# Interface mutations in a nanobody designed against a DUF190 domain-containing protein

Target sequence, from a Ktedonobacterales DUF190 domain-containing protein: MANQLRASSRLRGKRLRIFIGEEQKQQGRPLYQLLLEAAYRHGALVATVLRGIEGFGPQQRLATNRFSDIAENLPLIVDIVIQEQRLSSLLVELDSLVEQGMITSTPIEMLLPGGDA

Starting nanobody (VHH) sequence: QVQLQESGGGLVQAGGSLRLSCTASGRTFSIVLMGWFRQAPGKEREFVATVLRRRNFTDYADSVKGRFTISRDNAKNTVYLQMNSLKPEDTAVYYCAAMLEGSFSLDDNFDYWGQGTQVTVSS

Co-folded model of the target and the binder:
């Protein structure tokens, strides 16, 4: 087991995933955009919006365009990586923004390049 | 404005259990996140656990996972910390804290804090 190279900084945090529809809006703006901005404001290290080609949420309605249903609201995942000490303030804003979406949290270790690299 | 009142601290033998309570009063509808922090003598205050008011979203410090459980009763504006399998290193003053809607505080700067309750775990 030769993989003992220690990252020069091991930071603990969370990967948050917010499951929303691409047509969801808050205050007239796309919700995914607001979530990305919130992540940036609260110092998230990485945030990405992922678009699903099909899927379903808690209401178990399939979102797809396979059936030529043009009004289908395709799923998005807003994926955020944030340090533990910054998590609380982000959660407060996410709770206010996400009224109808699922948020999941996964503990993570972030392996960041150190000053020695 | 919000006031937080802790209770349930005390002296307990290692391996024992305690349950802390924290009741919020005042303008409580603005509270989004509540939690527990602790401070041992000579040490900095450290995070223990948080819970969102409106979602089943809890978070725990690694040192307490599997032993402590945070829960809430929104009708009573109360959060609880069930502390099991207590160790001497859990000895600290435990503080309740609340973060309001619109807060941008970083690094455990919650908007409101209780006065603290002492937990002492003897060997």
């Amino acid at each position: 087991m030769a993989n003992q190279l220690r990252a020069s900084s091991r930071l603990r945090g969370k990967r948050l995933r917010i499951f929303i529809g691409e047509e969801q809006k808050q205050q007239g703006r796309p919700l995914y955009q607001l979530l990305l901005e919130a992540a940036y404001r609260h110092g998230a290290l990485v945030a990405t919006v992922l678009r699903g080609i099909e899927g379903f949420g808690p209401q178990q309605r399939l979102a797809t365009n396979r059936f030529s249903d043009i009004a289908e609201n395709l799923p998005l995942i807003v994926d955020i990586v944030i340090q533990e000490q910054r998590l609380s303030s982000l959660l407060v804003e996410l709770d206010s923004l996400v009224e109808q979406g699922m948020i999941t949290s996964t503990p993570i270790e972030m392996l960041l390049p150190g000053g020695d690299a | 404005q919000v006031q937080l009142q802790e209770s349930g601290g005390g002296l307990v033998q290692a391996g024992g259990s305690l349950r802390l309570s924290c009741t919020a009063s005042g303008r409580t509808f603005s509270i989004v996140l509540m939690g527990w922090f602790r401070q041992a003598p000579g040490k900095e205050r450290e995070f223990v656990a948080t819970v969102l008011r409106r979602r089943n979203f809890t978070d725990y410090a690694d040192s307490v996972k599997g032993r402590f459980t945070i829960s809430r009763d929104n009708a009573k504006n109360t959060v609880y910390l069930q502390m099991n399998s207590l160790k001497p290193e859990d000895t600290a003053v435990y503080y309740c804290a609340a973060m309001l809607e619109g807060s941008f505080s970083l690094d455990d700067n919650f908007d409101y804090w209780g006065q603290g309750t002492q937990v002492t775990v003897s060997s």

Residues are numbered sequentially along each chain, without an antibody numbering scheme. The site centred on a helical stretch of the target from E84 to S96, flanked by H42, the loop containing V98 and G101, and strand residues R12, K14, I103 and S105. In the starting binder, CDR1 lay against this stretch, CDR2 reached target D95 and the neighbouring loop and strands, and CDR3 approached target H42, Q85, S88 and S89.

All structures and binding effects were computed, and none has been confirmed by experiment. Each variant was built on, and compared with, the best design up to that point, termed the working design.

## Variant 1: R55K, M99K and S105T

Against the target, this variant was predicted to perform worse than the working design and was discarded. Binder R55 (CDR2) had formed a salt bridge with target D95, hydrogen-bonded to the backbone of target V98 and G101, and packed on target I103. In CDR3, M99 had lain against target S88, S89 and V92, and the S105 backbone had bonded to target S89. No reliable complex was obtained, and the three effects could not be separated.

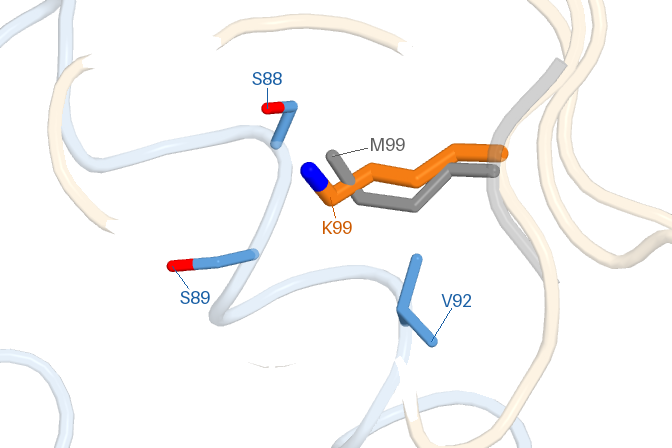
Binder M99K beside target S88, S89 and V92, with the old side chain gray, the new one orange and target residues blue. Only one of the repeated predictions is pictured each time, with dashes for its possible hydrogen bonds; the text counts only contacts that most of the models share.

## Variant 2: F29S and D108N

Carrying F29S and D108N, the nanobody was predicted to be a stronger binder, and it became the working design. Position 29 (CDR1) had no lasting target contact before or after. In CDR3, D108 had only grazed target Q85, whereas N108 packed against it and formed a backbone-to-backbone hydrogen bond. The neutral amide may have let the loop settle closer, although neither mutation was tested alone.

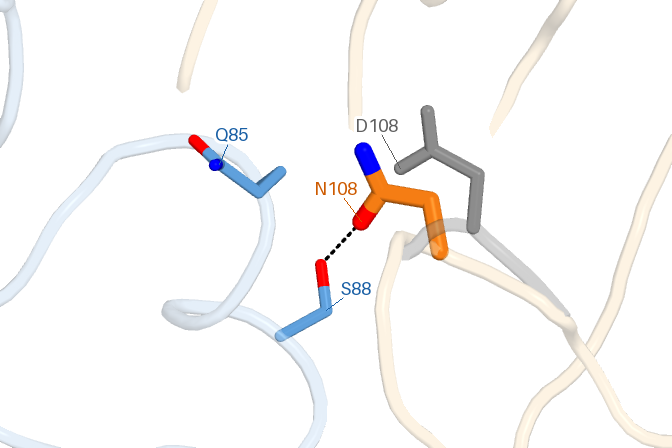
Binder D108N with target Q85 and S88.

## Variant 3: V32K, S103V and N108Y

If these mutations were made, binding would be expected to be severely compromised, so none was kept. Binder V32 (CDR1) had packed on target V92 and D95, S103 (CDR3) had brushed target H42 and V92, and N108 had engaged target Q85. The variant could not be placed with confidence. A long, charged lysine may have fitted poorly beside target V92, but the other two enlargements could also have contributed.

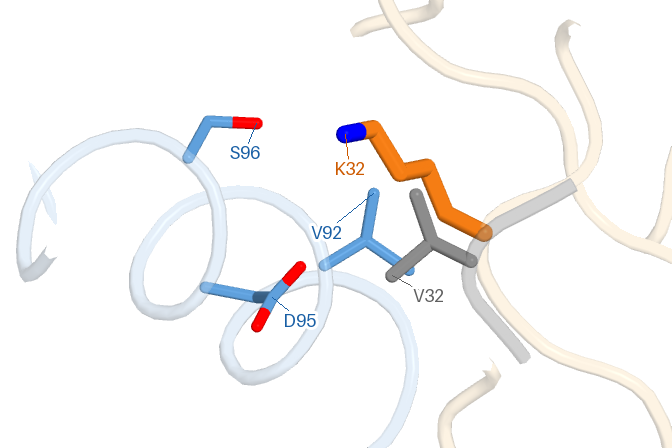
Binder V32K with target V92, D95 and S96.

## Variant 4: S105L

Predicted affinity following S105L turned out much lower, and serine was retained. Binder S105 had hydrogen-bonded to target S89 through its backbone, and the variant had no dependable binding mode. Because leucine has the same backbone groups, its bulk may instead have disturbed the shape or seating of CDR3.

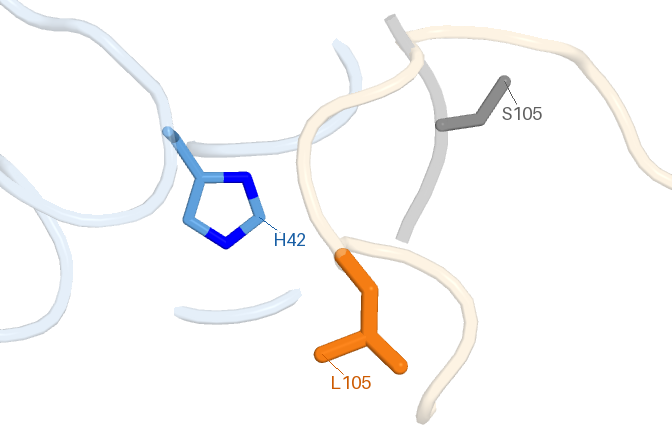
Binder S105L near target H42, with the variant overlaid on the earlier design's pose.

## Variant 5: R55K, S103N and D107M

This variant was predicted to perform far worse against the target and was dropped. The mutations affected binder R55, bonded to target D95, V98 and G101; S103, at the fringe of target H42 and V92; and D107, whose backbone paired with that of target Q85. With both CDR2 and CDR3 altered and no credible complex, the cause remained unresolved.

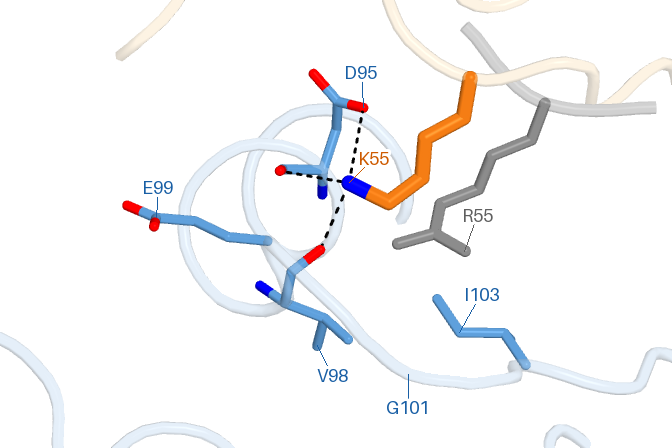
Binder R55K with target D95, V98, E99, G101 and I103.

## Variant 6: R55K and S105T

With R55K and S105T, the nanobody was modelled as a much weaker binder, and the working design stood. The variant's position on the target was uncertain. Both changes looked conservative, yet lysine offers fewer hydrogen-bond donors than arginine to target D95, V98 and G101, and threonine adds a branch next to the backbone that had bonded to target S89. Either could have mattered.

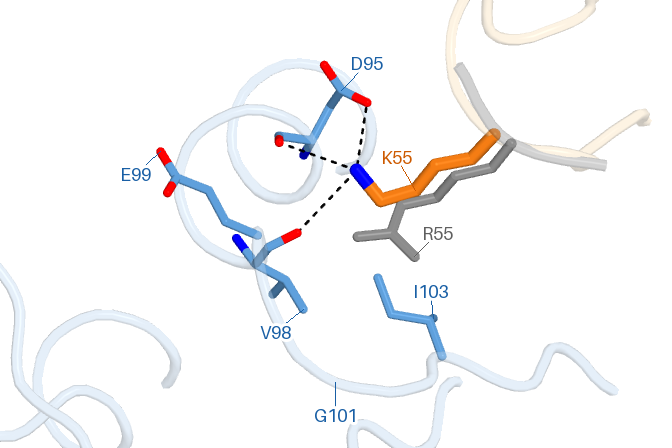
Binder R55K beside target D95, V98, E99, G101 and I103.

## Variant 7: R55S

If R55S were made, binding would be expected to suffer greatly, so arginine stayed. This mutation alone left the model without a trustworthy complex. Serine has neither the charge to pair with target D95 nor the length to reach the backbone of target V98 and G101, suggesting that binder R55 served as an anchor.

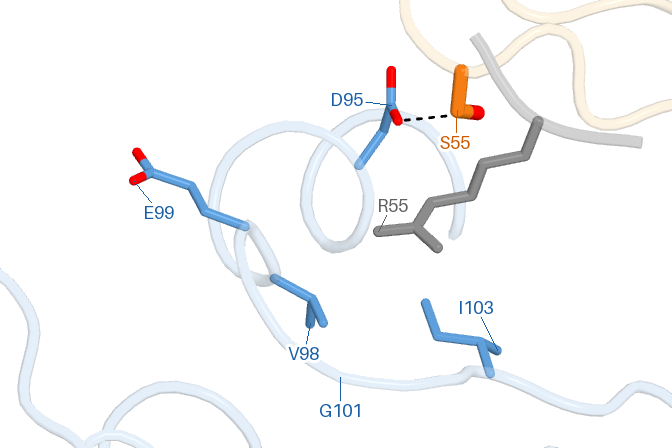
Binder R55S with target D95, V98, E99, G101 and I103.

## Variant 8: R54Y and F104G

Computed affinity after R54Y and F104G was far lower, and both were discarded. Binder R54 (CDR2) had supplied a second salt bridge to target D95, and F104 (CDR3) had rested on target R41 and H42. No reliable arrangement emerged. Tyrosine removed a charge pair and glycine may have loosened the loop, but their shares of the loss were unknown.

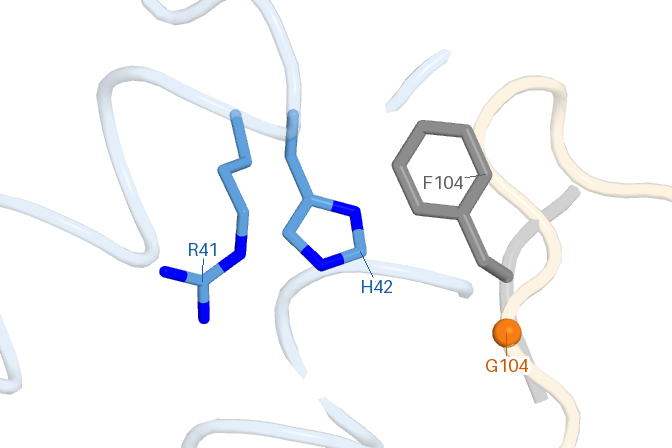
Binder F104G with target R41 and H42.

## Variant 9: F104T

Against the target, the F104T variant was predicted to perform far better, and it became the working design. Threonine gave up the packing on target R41 and H42 and made no persistent contact of its own. Elsewhere in CDR3, binder S105 lost its bond to target S89, and D107 and N108 lost their backbone bonds to target Q85. Binder D107 instead packed on target R86 and hydrogen-bonded through its backbone to target S89, including a backbone-to-backbone bond.

Removing the ring apparently let the loop seat more favourably. The lost aromatic contact was therefore an unlikely explanation for variant 8, leaving R54Y or the glycine itself as candidates.

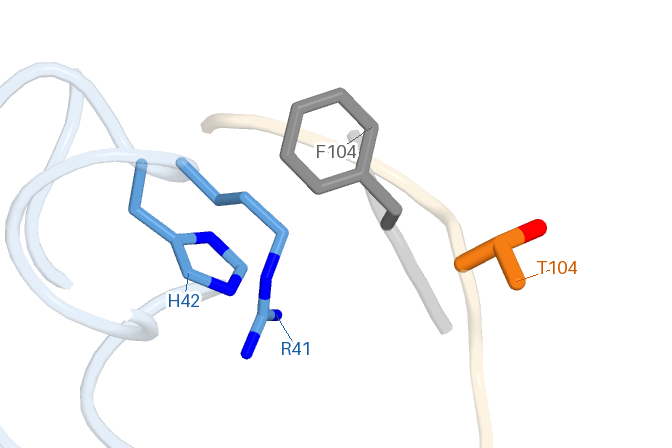
Binder F104T with target R41 and H42.

## Variant 10: R53M, L100V and E101K

Carrying these three mutations, the nanobody was predicted to be a stronger binder, and all were carried forward. Position 53 (CDR2) remained without a stable target contact, while CDR3 positions 100 and 101 still only skimmed target V92 and S96, respectively. However, binder R54 gained packing on target E99 and a hydrogen bond to its backbone. Replacing the adjacent arginine may have freed R54, and lysine may have better suited the acidic surface around target D95 and E99. Neither explanation was isolated.

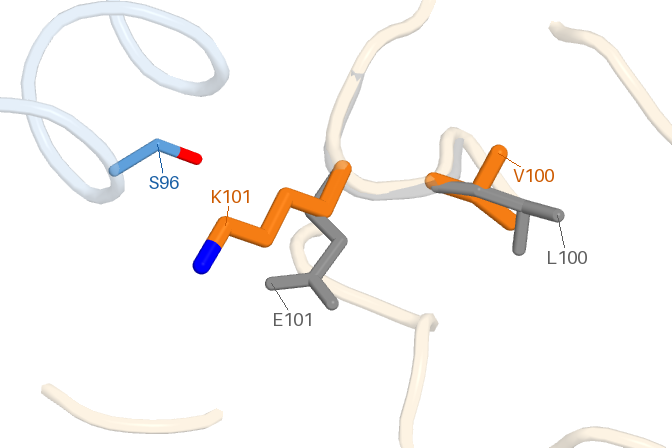
Binder E101K and L100V with target S96.

## Variant 11: L33W, F57L and F110I

If this set were introduced, binding would be expected to be badly impaired, and it was not adopted. Binder L33 (CDR1) had packed on target S88 and V92, F57 (CDR2) on target L91 and S105, and F110 (CDR3) on target S88. No confident placement was found. All three replacements were hydrophobic, which suggested that size and shape mattered at one or more of these positions.

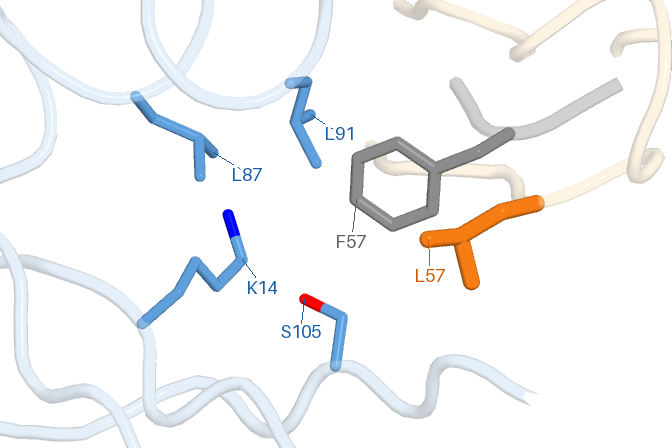
Binder F57L with target K14, L87, L91 and S105.

## Variant 12: V32Y, K101H and F110I

Modelled affinity following these mutations fell sharply, leaving the working design unchanged. Binder V32 had fitted against target V92 and D95, K101 had grazed target S96, and F110 had covered target S88. The complex was too uncertain to assign new contacts. As in variant 3, a larger residue at position 32 accompanied the loss, but F110I was also shared with variant 11, so neither was singled out.

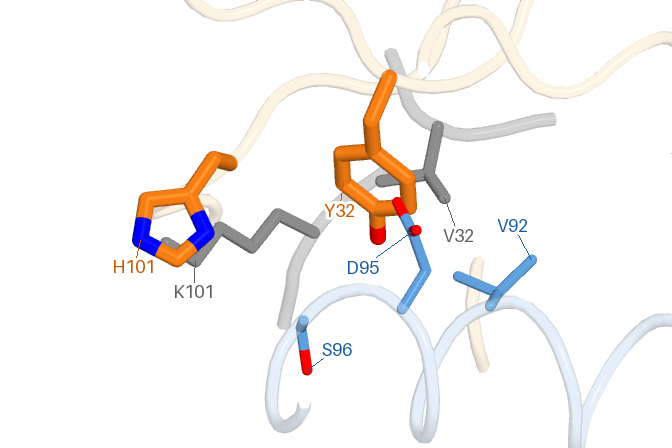
Binder V32Y and K101H with target V92, D95 and S96.

## Variant 13: F110L

The F110L variant was predicted to perform worse against the target, and phenylalanine was kept. Leucine did not maintain the packing on target S88, and binder D107 lost its backbone-to-backbone bond with target S89. The broad ring probably both covered the helix surface and supported the neighbouring loop, consistent with the losses in both F110I variants.

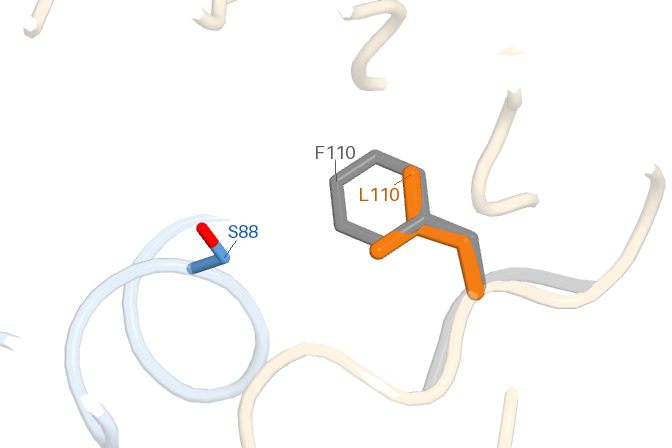
Binder F110L with target S88.

## Variant 14: M99K

Bearing M99K alone, the nanobody was computed to be a far weaker binder, and the mutation was rejected. Lysine preserved the packing of methionine on target S89 and V92 and also reached target S88. Binder D107 gained a backbone bond to target S88 but lost its packing on target R86 and its backbone pairing with target S89. A charge with no acidic partner probably cost more than the added contacts returned.

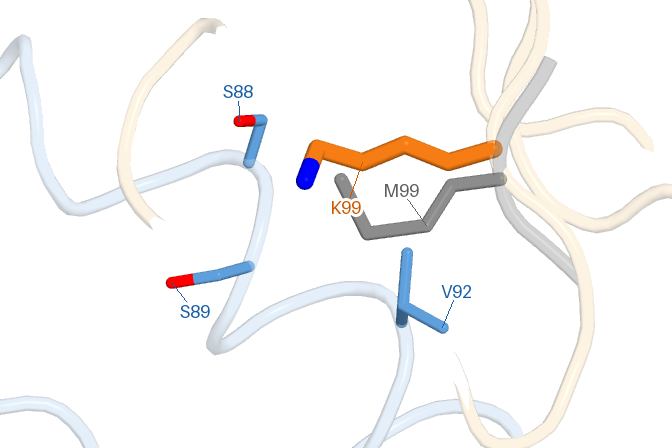
Binder M99K with target S88, S89 and V92.

## Variant 15: M99D

If M99D were made, binding would be expected to weaken greatly, so methionine remained. The shorter aspartate touched target V92 but no longer target S89, and binder D107 lost the same contacts with target R86 and S89 as in variant 14. Since either charge was unfavourable, the position appeared to need a neutral, hydrophobic side chain.

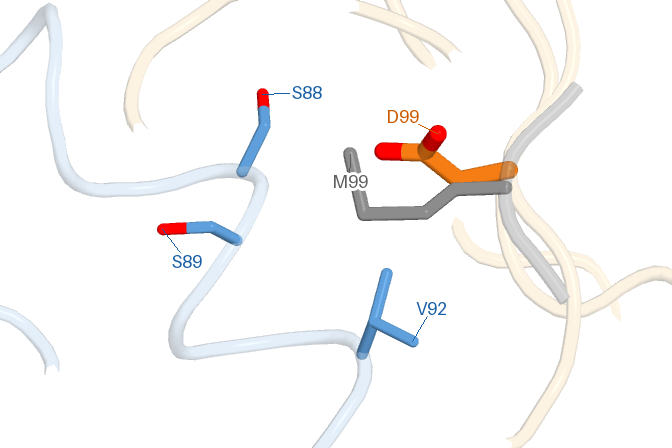
Binder M99D with target S88, S89 and V92.

## Variant 16: R55F and D59P

Predicted affinity after R55F and D59P turned out much lower, and neither was retained. Binder R55 had engaged target D95, V98, G101 and I103, while D59 (CDR2) had formed a salt bridge with target K14 despite lying near the like-charged target E84. No dependable complex resulted. Phenylalanine and proline could form neither salt bridge, and proline may also have distorted the backbone.

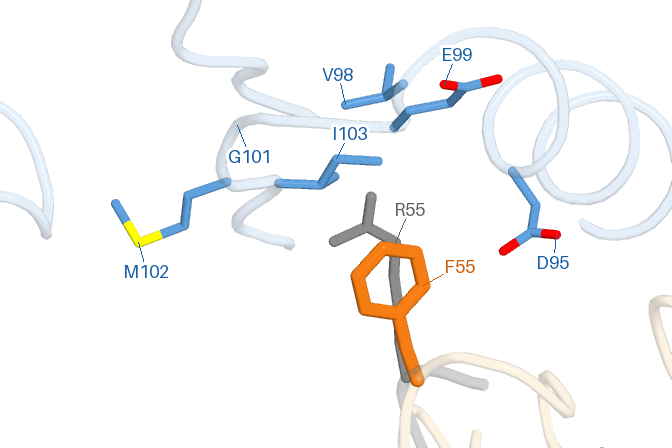
Binder R55F with target D95, V98, E99, G101, M102 and I103.

## Variant 17: R55K and M99K

Against the target, this variant was expected to perform far worse and was set aside. Binder K55 kept the salt bridge with target D95 and bonded to the backbone of target D95 and V98, but lacked the contacts of arginine with target G101 and I103. Binder K99 packed on target S88 and V92 instead of S89 and V92. Binder D107 gained a backbone bond to target S88, while L33 lost target V92 and R54 lost target E99. Lysine thus reproduced only part of the role of R55, although M99K alone had already caused a large predicted loss.

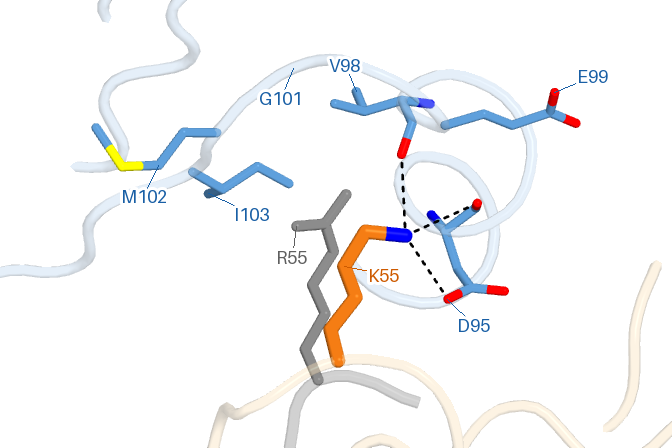
Binder R55K with target D95, V98, E99, G101, M102 and I103.

## Variant 18: V100F

Carrying V100F, the nanobody was predicted to be about as strong a binder as the working design, and valine was kept. Both side chains made only marginal contact with target V92. The position probably lay far enough toward the edge of the interface to accept a ring without benefiting from it.

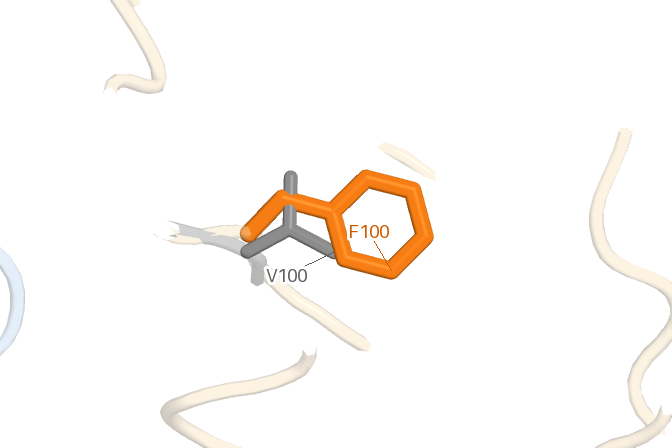
Binder V100F, with no target residue close enough to be drawn.

## The resulting design

The best design overall was variant 10, which combined F29S, R53M, L100V, E101K, F104T and D108N. It was predicted to bind far better than the starting nanobody, with a confidently modelled interface.

Final sequence: QVQLQESGGGLVQAGGSLRLSCTASGRTSSIVLMGWFRQAPGKEREFVATVLMRRNFTDYADSVKGRFTISRDNAKNTVYLQMNSLKPEDTAVYYCAAMVKGSTSLDNNFDYWGQGTQVTVSS

In this complex, binder L52 packed on target L91 and D95, and binder L106 on target H42. Binder D107 formed a salt bridge with target R86, and binder N108 hydrogen-bonded to target S88.

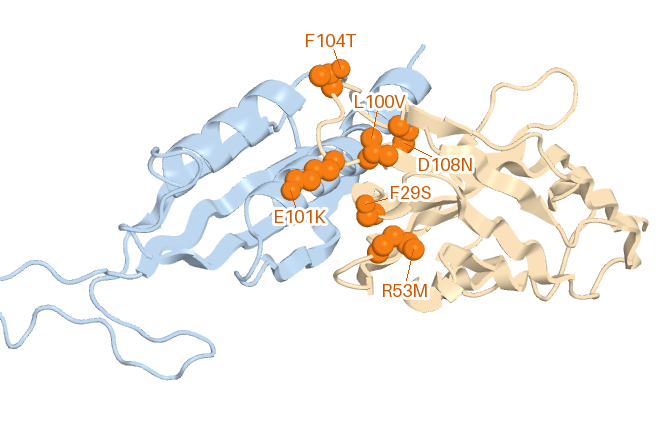
The whole final complex, with the target pale blue, the binder pale orange and side chains that differ from the start as orange spheres.

## What the target wants from a binder

The predictions favoured arginines at binder positions 54 and 55, pairing with target D95 and hydrogen-bonding to the backbone of the adjoining loop. The evidence was strongest for R55, as every variant replacing it fared worse. Binder D59, D62 and D107 supplied acidic partners for target K14, R12 and R86, respectively, although none was tested alone.

Along the target surface formed by S88, S89, L91 and V92, the models favoured well-fitted hydrophobic side chains. Single mutations supported methionine at binder position 99 and phenylalanine at 110, whereas V32, L33 and F57 were changed only in combinations. At binder position 104, threonine was preferred to phenylalanine, apparently because it let the D107 backbone settle against target S89.

The predictions argued against a charge at binder position 99, a short neutral residue at 55, leucine at 105 and loss of the ring at 110. Enlarging positions 32 or 33 was suspect on weaker evidence, and extra bulk at 100 brought no predicted benefit.